A binder for this DinB-like domain-containing protein from Bacteroidota has to suit two kinds of chemistry at once. The largely helical site presents aromatic and aliphatic side chains, with glycines leaving shallow hollows among them, alongside charged groups that are costly to strip of water unless they find a partner.

The target sequence is: MEKQFSITRTSREVYSRLFERYTLEQLNNVPAGFKNNLIWNIGHIIVSQQMLTYTCSGLEPMVSKEMITRYMRGTRPESNVTQEEADAIRDLLFPTIDKTAEDYRNGLFTAYSERNTELGFRLLSIEDGIIFNNYHEGVHLGIIMGIRKFI

The starting design, a 74-residue minibinder with a leading loop and two helices, is: SSSSFFGGSSSDDEDVELARLAARLLSQALQAADEFKAKNGGGDDDDEEFDAEVEQLRANLAEVQDFLNDPEKQ

Modelled complex:
């Protein structure tokens, strides 16, 4: 799985650069025709990675219940994220994947609840969740590439 | 502008580096999609939505590759 973790770290590097390239106002901007913004997509991939690994394995994630509630599947921006909140999200980008890789090597993921995604994928193991996360972070990068044209 | 990958006033070297990382990520997302299609049997009714999402990923990768192949960035 080290290859898949390396892919996720590459993803987090790309996502982290958004904080350097865009202002807080731009990160919060929901352009016409879109349902969300840059900062939502960043929080969403962090929360989703934690849910696909820890939550699906019956383990406590590194992200708070408040962060899950704000960024989980089916949510959308309801208020602007403050600079302090944006900084907290940025600071989670690498520790979340690094801790997951460590916990995987230490055998922490011993049970996995079967999950069917909306696209019909069956996730039967922690390895399935890790591979699906590689796909999922790429999909959201594509969404970001659309949003960035209008902010 | 159309010549800047993520926008902002960054150097061309930083834009090229980010575009290379993005291309790697998008290529690996497409590889993961292929693995799931092979593993889950493919050919279900859900294949239209999945195929549309994969097609969008391919378009996103092509956009990054066009940026990287732009003579003005070399």
């Amino acid at each position: 799985m080290e290859k898949q973790f390396s892919i996720t770290r590459t993803s987090r590097e790309v996502y982290s650069r958004l904080f350097e390239r865009y202002t807080l106002e731009q990160l919060n901007n929901v352009p016409a025709g879109f349902k969300n913004n840059l900062i939502w997509n960043i929080g969403h991939i962090i929360v989703s990675q934690q849910m696909l690994t820890y939550t699906c394995s019956g383990l406590e994630p590194m992200v708070s219940k408040e962060m899950i509630t704000r960024y989980m599947r089916g949510t959308r921006p309801e208020s602007n994220v403050t600079q302090e909140e944006a900084d907290a999200i940025r600071d989670l980008l690498f520790p979340t994947i690094d801790k997951t890789a460590e916990d995987y090597r230490n055998g922490l993921f011993t049970a996995y609840s079967e999950r069917n995604t909306e696209l019909g994928f069956r996730l039967l193991s922690i390895e399935d969740g890790i591979i699906f996360n590689n796909y999922h972070e790429g999909v959201h990068l594509g969404i970001i590439m659309g949003i960035r044209k209008f902010i | 502008s159309s010549s800047s990958f993520f926008g902002g006033s960054s150097s061309d070297d930083e834009d090229v580096e980010l575009a290379r990382l993005a291309a790697r990520l998008l290529s690996q997302a497409l590889q993961a999609a292929d693995e799931f299609k092979a593993k889950n049997g493919g050919g279900d009714d859900d294949d239209e939505e999945f195929d549309a999402e994969v097609e969008q990923l391919r378009a996103n990768l092509a956009e990054v590759q066009d940026f990287l192949n732009d003579p003005e960035k070399q």

However plausible they look, all structures and binding effects here are computed, not measured. Each variant is compared with its parent, the best design so far, and its mutations carry forward only if it improves on that parent. Mutations always refer to the binder.

## Q28D

Q28D gives a better predicted binder and becomes the parent. In helix 1, the shorter, acidic aspartate rests against target Ile7 just as glutamine does, so the local contact does not explain the gain. New contacts elsewhere may contribute: binder Phe5 meets target Arg148, and binder Phe50 meets target Leu119.

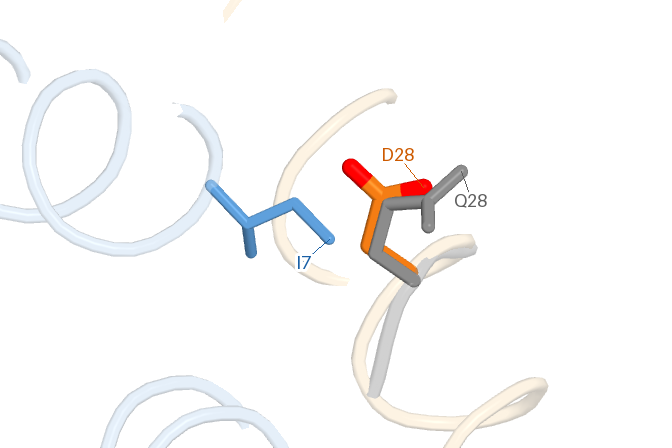
Q28D beside target Ile7, with the old side chain gray, the new one orange and target residues blue. Here and below, any dashes link polar atoms that lie close in one sampled model; the text goes by what most predictions agree on, which may be fewer bonds.

## G43S

With G43S, predicted affinity is about the same. Neither glycine nor serine keeps contact with the target from this spot in the loop between the helices, so the added hydroxyl has no partner there.

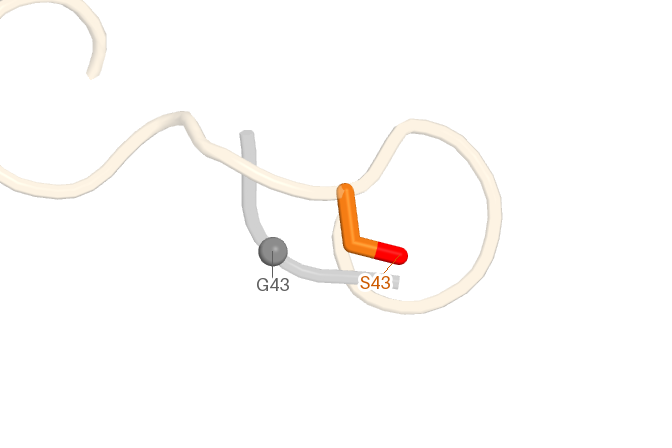
G43S, with no target residue near enough to draw.

## F36A

F36A makes a far poorer predicted binder. The parent's Phe36, in helix 1, nestles among target Phe121, Leu123, Asp128, Ile131 and Phe132, whereas the variant cannot be placed reliably. A methyl group covers little of this mostly hydrophobic patch, which suggests that the ring is an anchor.

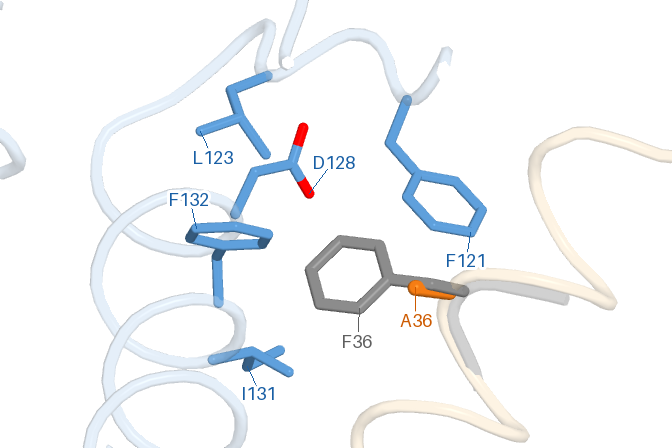
F36A overlaid on the parent's pose, with target Phe121, Leu123, Asp128, Ile131 and Phe132.

## F5W

Predicted affinity is lower with F5W. In the leading loop, tryptophan keeps the contact with target Met145 and the backbone hydrogen bond to Arg148, but stops packing against that arginine. Binder Phe6 also leaves those two residues for target Arg17, Leu18 and Arg21, so the larger ring may be displacing its neighbour.

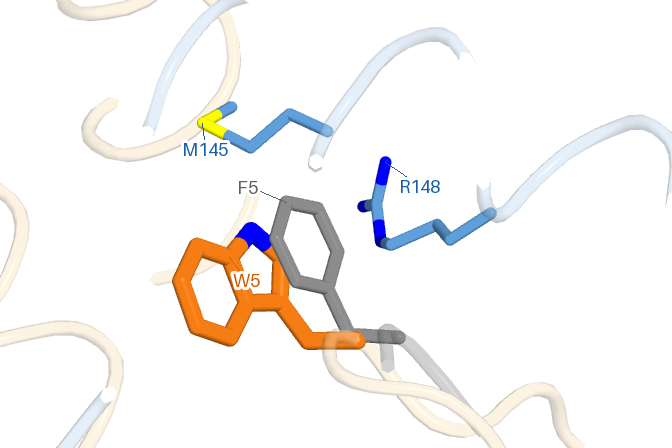
F5W beside target Met145 and Arg148.

## E63A

E63A lowers predicted affinity sharply. From helix 2, glutamate lies against target Met145 and forms salt bridges with Arg148 and Lys149; alanine holds none of them. Lost charge pairing is the likely cause, though binder Phe6 also loses target Met145.

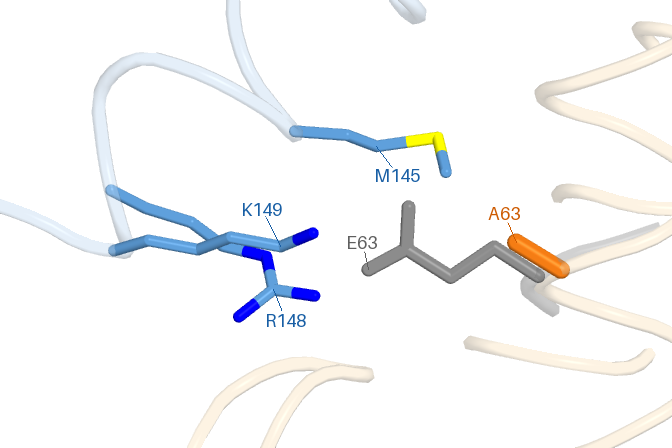
E63A with target Met145, Arg148 and Lys149.

## S10A

S10A leaves predicted affinity essentially unchanged. In the leading loop, serine's hydrogen bond to target Arg21 gives way to alanine packing on the same residue. An exposed hydrogen bond competes with water, which may be why it is so easily replaced.

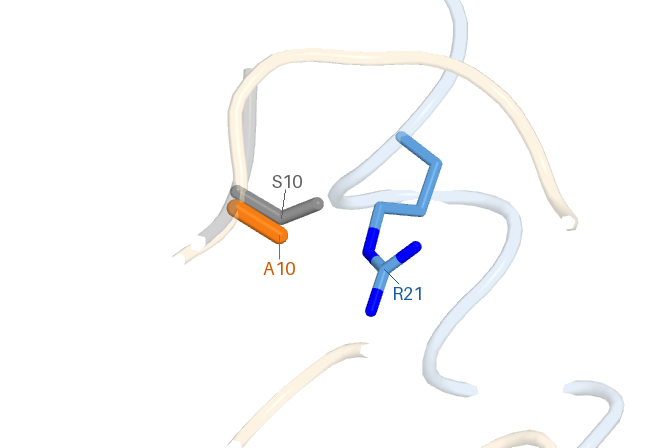
S10A beside target Arg21.

## S10F, L25T, N40M and D46G

Together, S10F, L25T, N40M and D46G yield a better predicted binder, and all four carry forward. Binder Phe10 trades serine's hydrogen bond for packing on target Glu20 and Arg21, whose carbon stems can support a ring. In helix 1, Thr25 retains target Ser11 and Leu141 but not Gly138, while Met40 offers target Phe121 a less polar neighbour than asparagine. Binder Gly46 gives up loop contacts with target Leu119 and Gly120.

Elsewhere, binder Phe6, Leu18 and Arg24 gain target Leu18, Arg21 and Thr10, respectively. Broader packing may explain the improvement, but no single mutation can be credited.

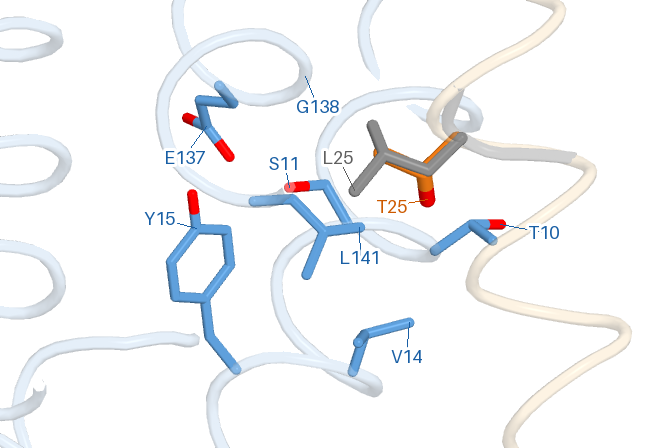
L25T among target residues including Ser11, Gly138 and Leu141.

## F5T, F36Y, E49K and F50M

Combining F5T, F36Y, E49K and F50M lowers predicted affinity. Binder Tyr36 keeps target Phe121 and hydrogen-bonds to the Arg122 backbone, but leaves Leu123, Ile131 and Phe132. Binder Met50 loses target Leu119 and Tyr135, and binder Thr5 stops packing on target Arg148. Binder Lys49 exchanges target Leu119 for a hydrogen bond to the Glu118 backbone. The new polar contacts apparently cannot repay the lost packing.

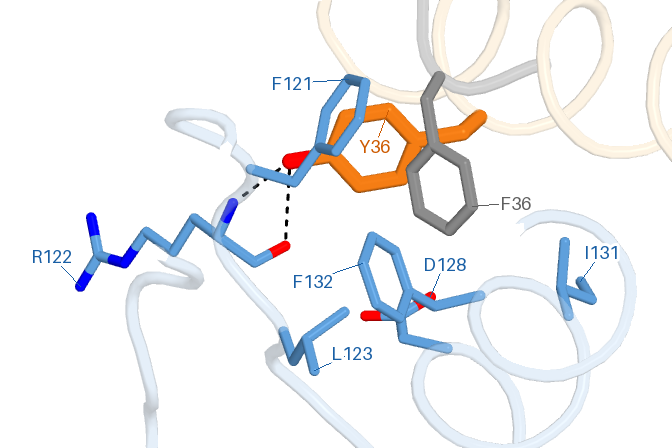
F36Y among target residues including Phe121, Arg122, Leu123 and Phe132.

## G42P

G42P is neither a better nor a poorer predicted binder. Proline restricts a backbone that glycine leaves flexible, but neither engages the target here, and the connecting loop seems to tolerate both.

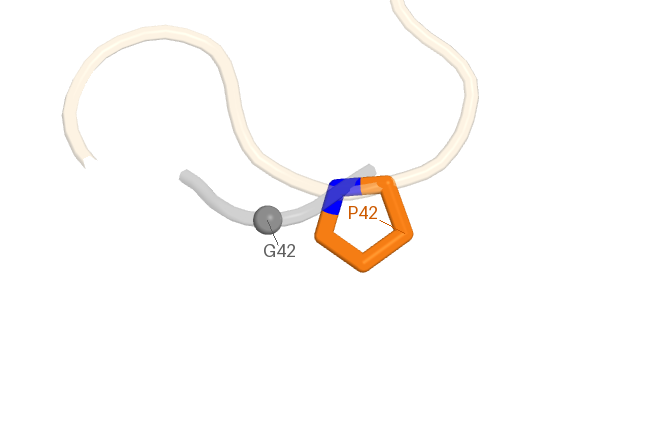
G42P, with the parent overlaid on the new pose and no target residue within drawing range.

## F10L, T25V, L26G and M40A

The variant carrying F10L, T25V, L26G and M40A is a much poorer predicted binder. The parent's Leu26 covers target Gly138 and Leu141; glycine loses both and may also loosen helix 1. Binder Leu10 loses target Glu20, although binder Val25 adds target Thr10 and binder Ala40 still reaches target Phe121. Binder Phe6 also slips off target Leu18, Leu141 and Met145, so the cost is probably shared.

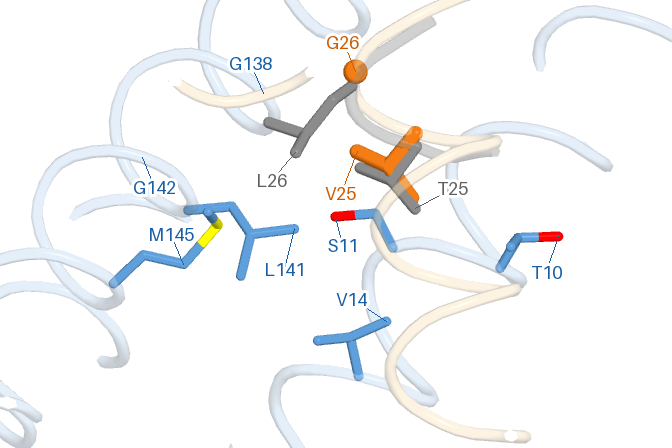
T25V and L26G with target residues including Thr10, Ser11, Gly138 and Leu141.

## F5I, L26V, D28N and F50L

Predicted affinity falls with F5I, L26V, D28N and F50L. Binder Ile5 keeps only its backbone hydrogen bond to target Arg148. Binder Val26 loses target Gly138 and merely grazes Leu141, and binder Leu50 no longer reaches target Tyr135. Binder Asn28 stays on target Ile7. The smaller hydrophobic side chains seem to lack the necessary reach.

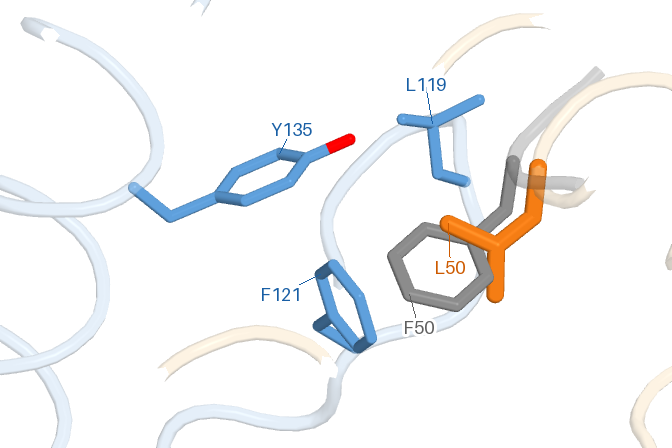
F50L with target Leu119, Phe121 and Tyr135.

## F5W, E17Q, L21I and D47E

F5W, E17Q, L21I and D47E produce a poorer predicted binder. Binder Trp5 keeps its backbone hydrogen bond but packs on neither target Met145 nor Arg148. Binder Ile21 swaps target Glu13 for Val14, binder Gln17 drops a marginal contact with target Arg17, and binder Glu47 loosens from target Leu119. F5W is a plausible contributor, since it also lowers predicted affinity alone.

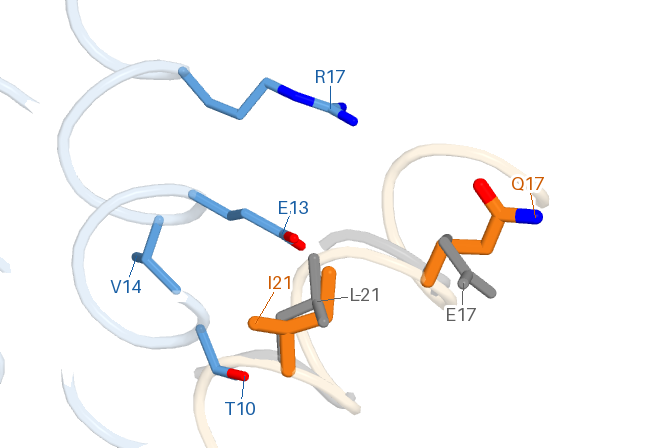
L21I and E17Q with target Thr10, Glu13, Val14 and Arg17.

## E53Q

Predicted affinity holds roughly steady with E53Q. In helix 2, glutamine loses glutamate's hydrogen bond to target Tyr135 but still lies against Tyr135 and Val139. Both the charge and that bond appear dispensable.

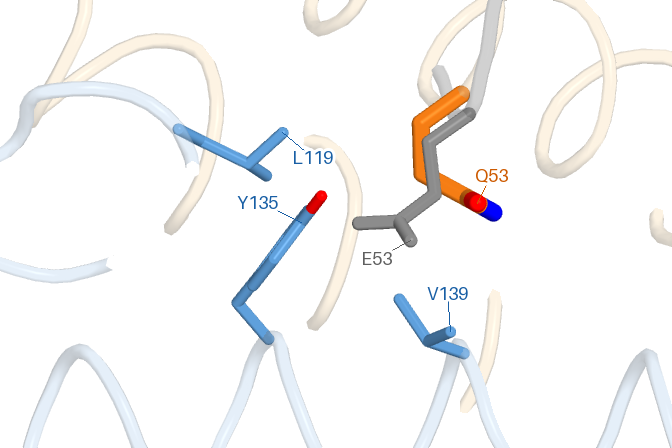
E53Q with target Leu119, Tyr135 and Val139.

## E14D, A22S, A32V and L57P

With E14D, A22S, A32V and L57P, predicted affinity is far lower. Binder Pro57 touches target Val139 instead of Tyr135 and Gly138 and, lacking a backbone amide hydrogen, may distort helix 2. Binder Val32 also leaves target Tyr135, for Ile131. Binder Ser22 only brushes target Val14, where alanine packs, and binder Asp14 stays peripheral. Proline is a likely culprit, though untested alone.

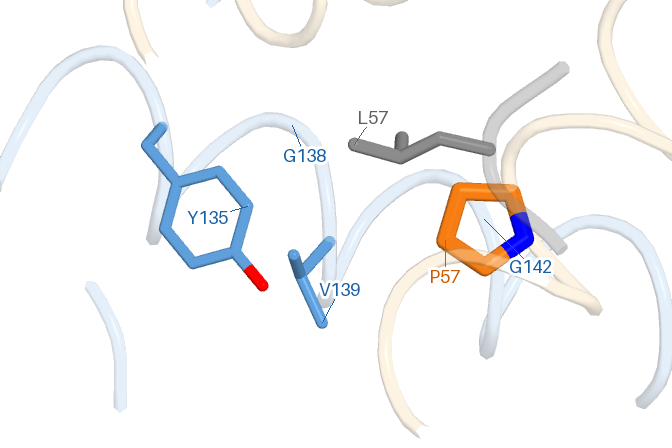
L57P with target Tyr135, Gly138, Val139 and Gly142.

## G7E, F10D, F36K and K37V

G7E, F10D, F36K and K37V make a far poorer predicted binder, with no dependable bound arrangement. In the parent, Gly7 and Phe10 engage target Arg21, Lys37 skims target Phe121, and Phe36 occupies the hydrophobic patch there. Burying lysine's charge in that patch should be costly, although the loop mutations may also matter.

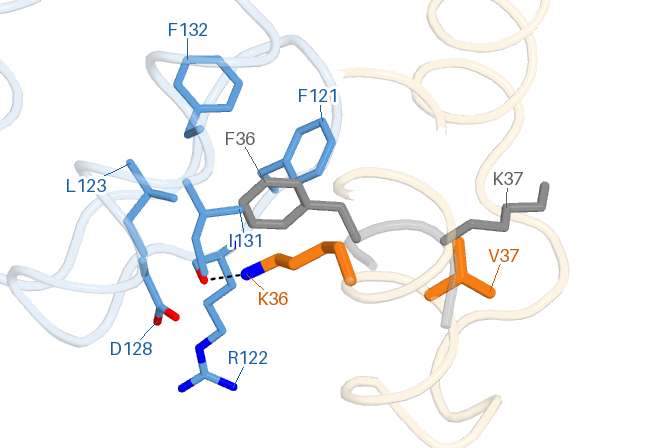
F36K and K37V with target residues including Phe121, Leu123, Ile131 and Phe132.

## E14D, T25I, L26A and D47K

Predicted affinity drops steeply with E14D, T25I, L26A and D47K. Binder Ala26 loses target Gly138 and Leu141, and binder Phe6 loses target Leu18 and Leu141. Binder Ile25 adds target Thr10, binder Lys47 scarcely reaches target Leu119, and binder Asp14 remains marginal. Because alanine favors helices, lost packing is a likelier link among the Leu26 replacements than helix weakening alone.

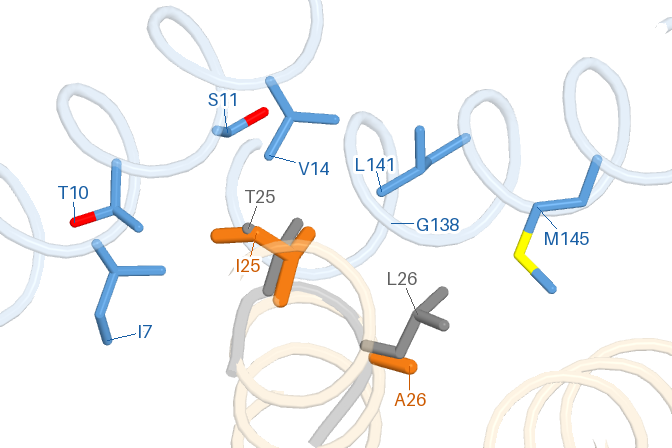
T25I and L26A with target residues including Thr10, Ser11, Gly138 and Leu141.

## F5Y, A29M, F36Y and E49L

The combination of F5Y, A29M, F36Y and E49L is a much poorer predicted binder. Its placement is too uncertain to assign contacts. The parent's Ala29 sits against target Tyr135, where methionine may not fit. The other mutations could disturb packing around target Met145, Phe121 and Leu119.

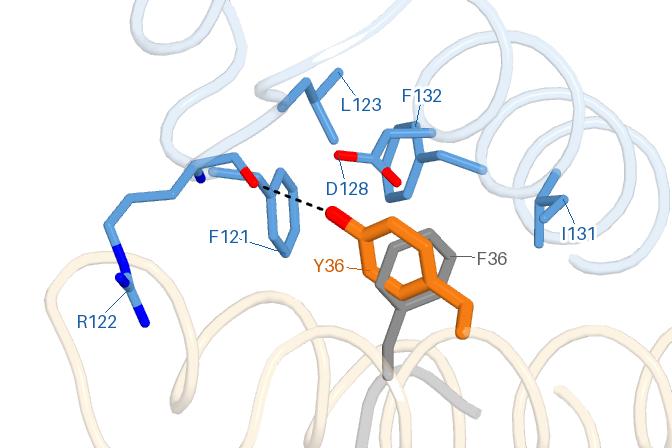
F36Y with target residues including Phe121, Leu123, Ile131 and Phe132.

## Q31E

Q31E makes little difference to predicted affinity. Both residues only graze target Lys3 from helix 1, and the new negative charge forms no salt bridge. Opposite charges at an interface's edge need not help.

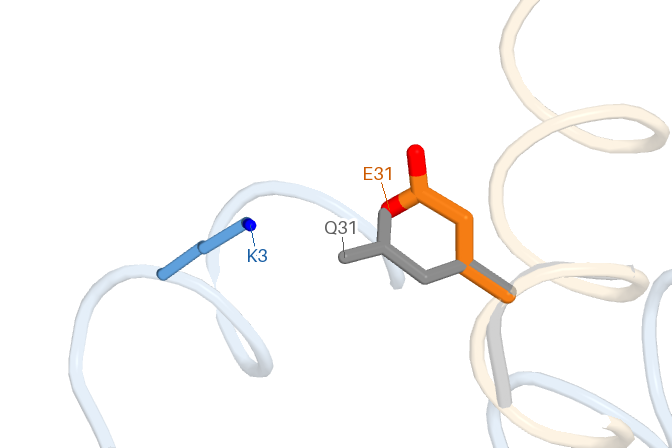
Q31E beside target Lys3.

## F10Y, A32Q, E35R and L57K

F10Y, A32Q, E35R and L57K give far lower predicted affinity, and no trustworthy complex emerges. The parent's Ala32 and Leu57 both press on target Tyr135, so long polar replacements may crowd the ring or bury a charge. Effects at binder position 10, beside target Arg21, and position 35, near target Ile131, cannot be separated out.

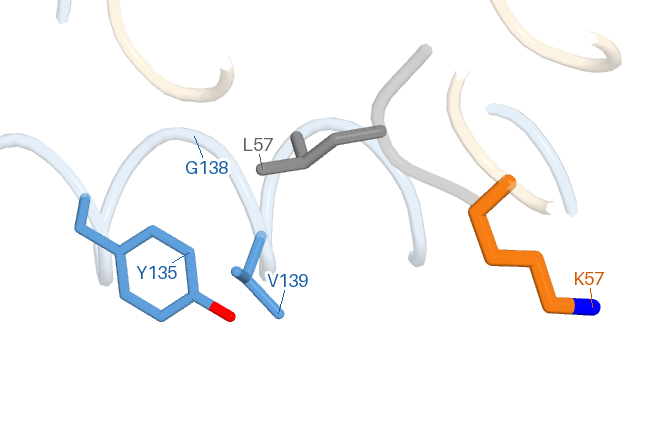
L57K overlaid on the parent's pose, with target Tyr135, Gly138 and Val139.

## What the predictions favor

The best design carries Q28D, S10F, L25T, N40M and D46G. It is a better predicted binder than the start, with a confidently modelled interface.

Its sequence is: SSSSFFGGSFSDDEDVELARLAARTLSDALQAADEFKAKMGGGDDGDEEFDAEVEQLRANLAEVQDFLNDPEKQ

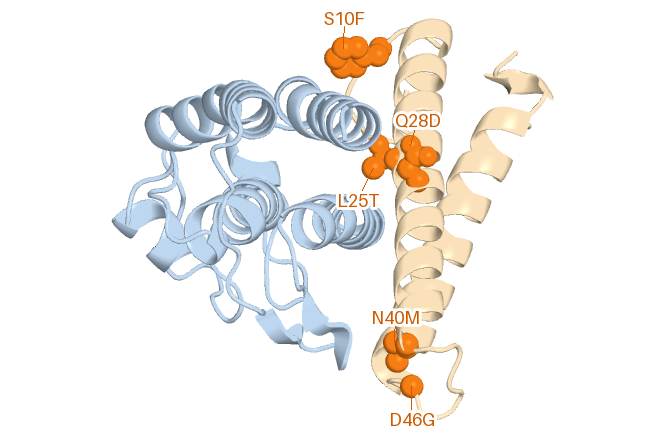
The final complex, with the target pale blue, the binder pale orange and side chains that differ from the start as orange spheres.

Single mutations give the clearest guidance. The predictions favor binder Phe36 in the hydrophobic patch around target Phe121, and an acidic Glu63 facing target Arg148 and Lys149. They also prefer phenylalanine to tryptophan at binder position 5, and aspartate to glutamine at 28.

Combined mutations suggest, less firmly, keeping binder Leu26 and Leu57 over target Gly138, and surrounding target Tyr135 with the binder's aromatic Phe50 and small Ala29 and Ala32. Poorer predicted binders also often disturb the packing of binder Phe6.

Binder positions 31, 42, 43 and 53 tolerate the substitutions tried. The predictions argue against shrinking the central hydrophobic side chains or replacing them with charges, putting glycine or proline into the contact helices, and trading broad packing for isolated hydrogen bonds.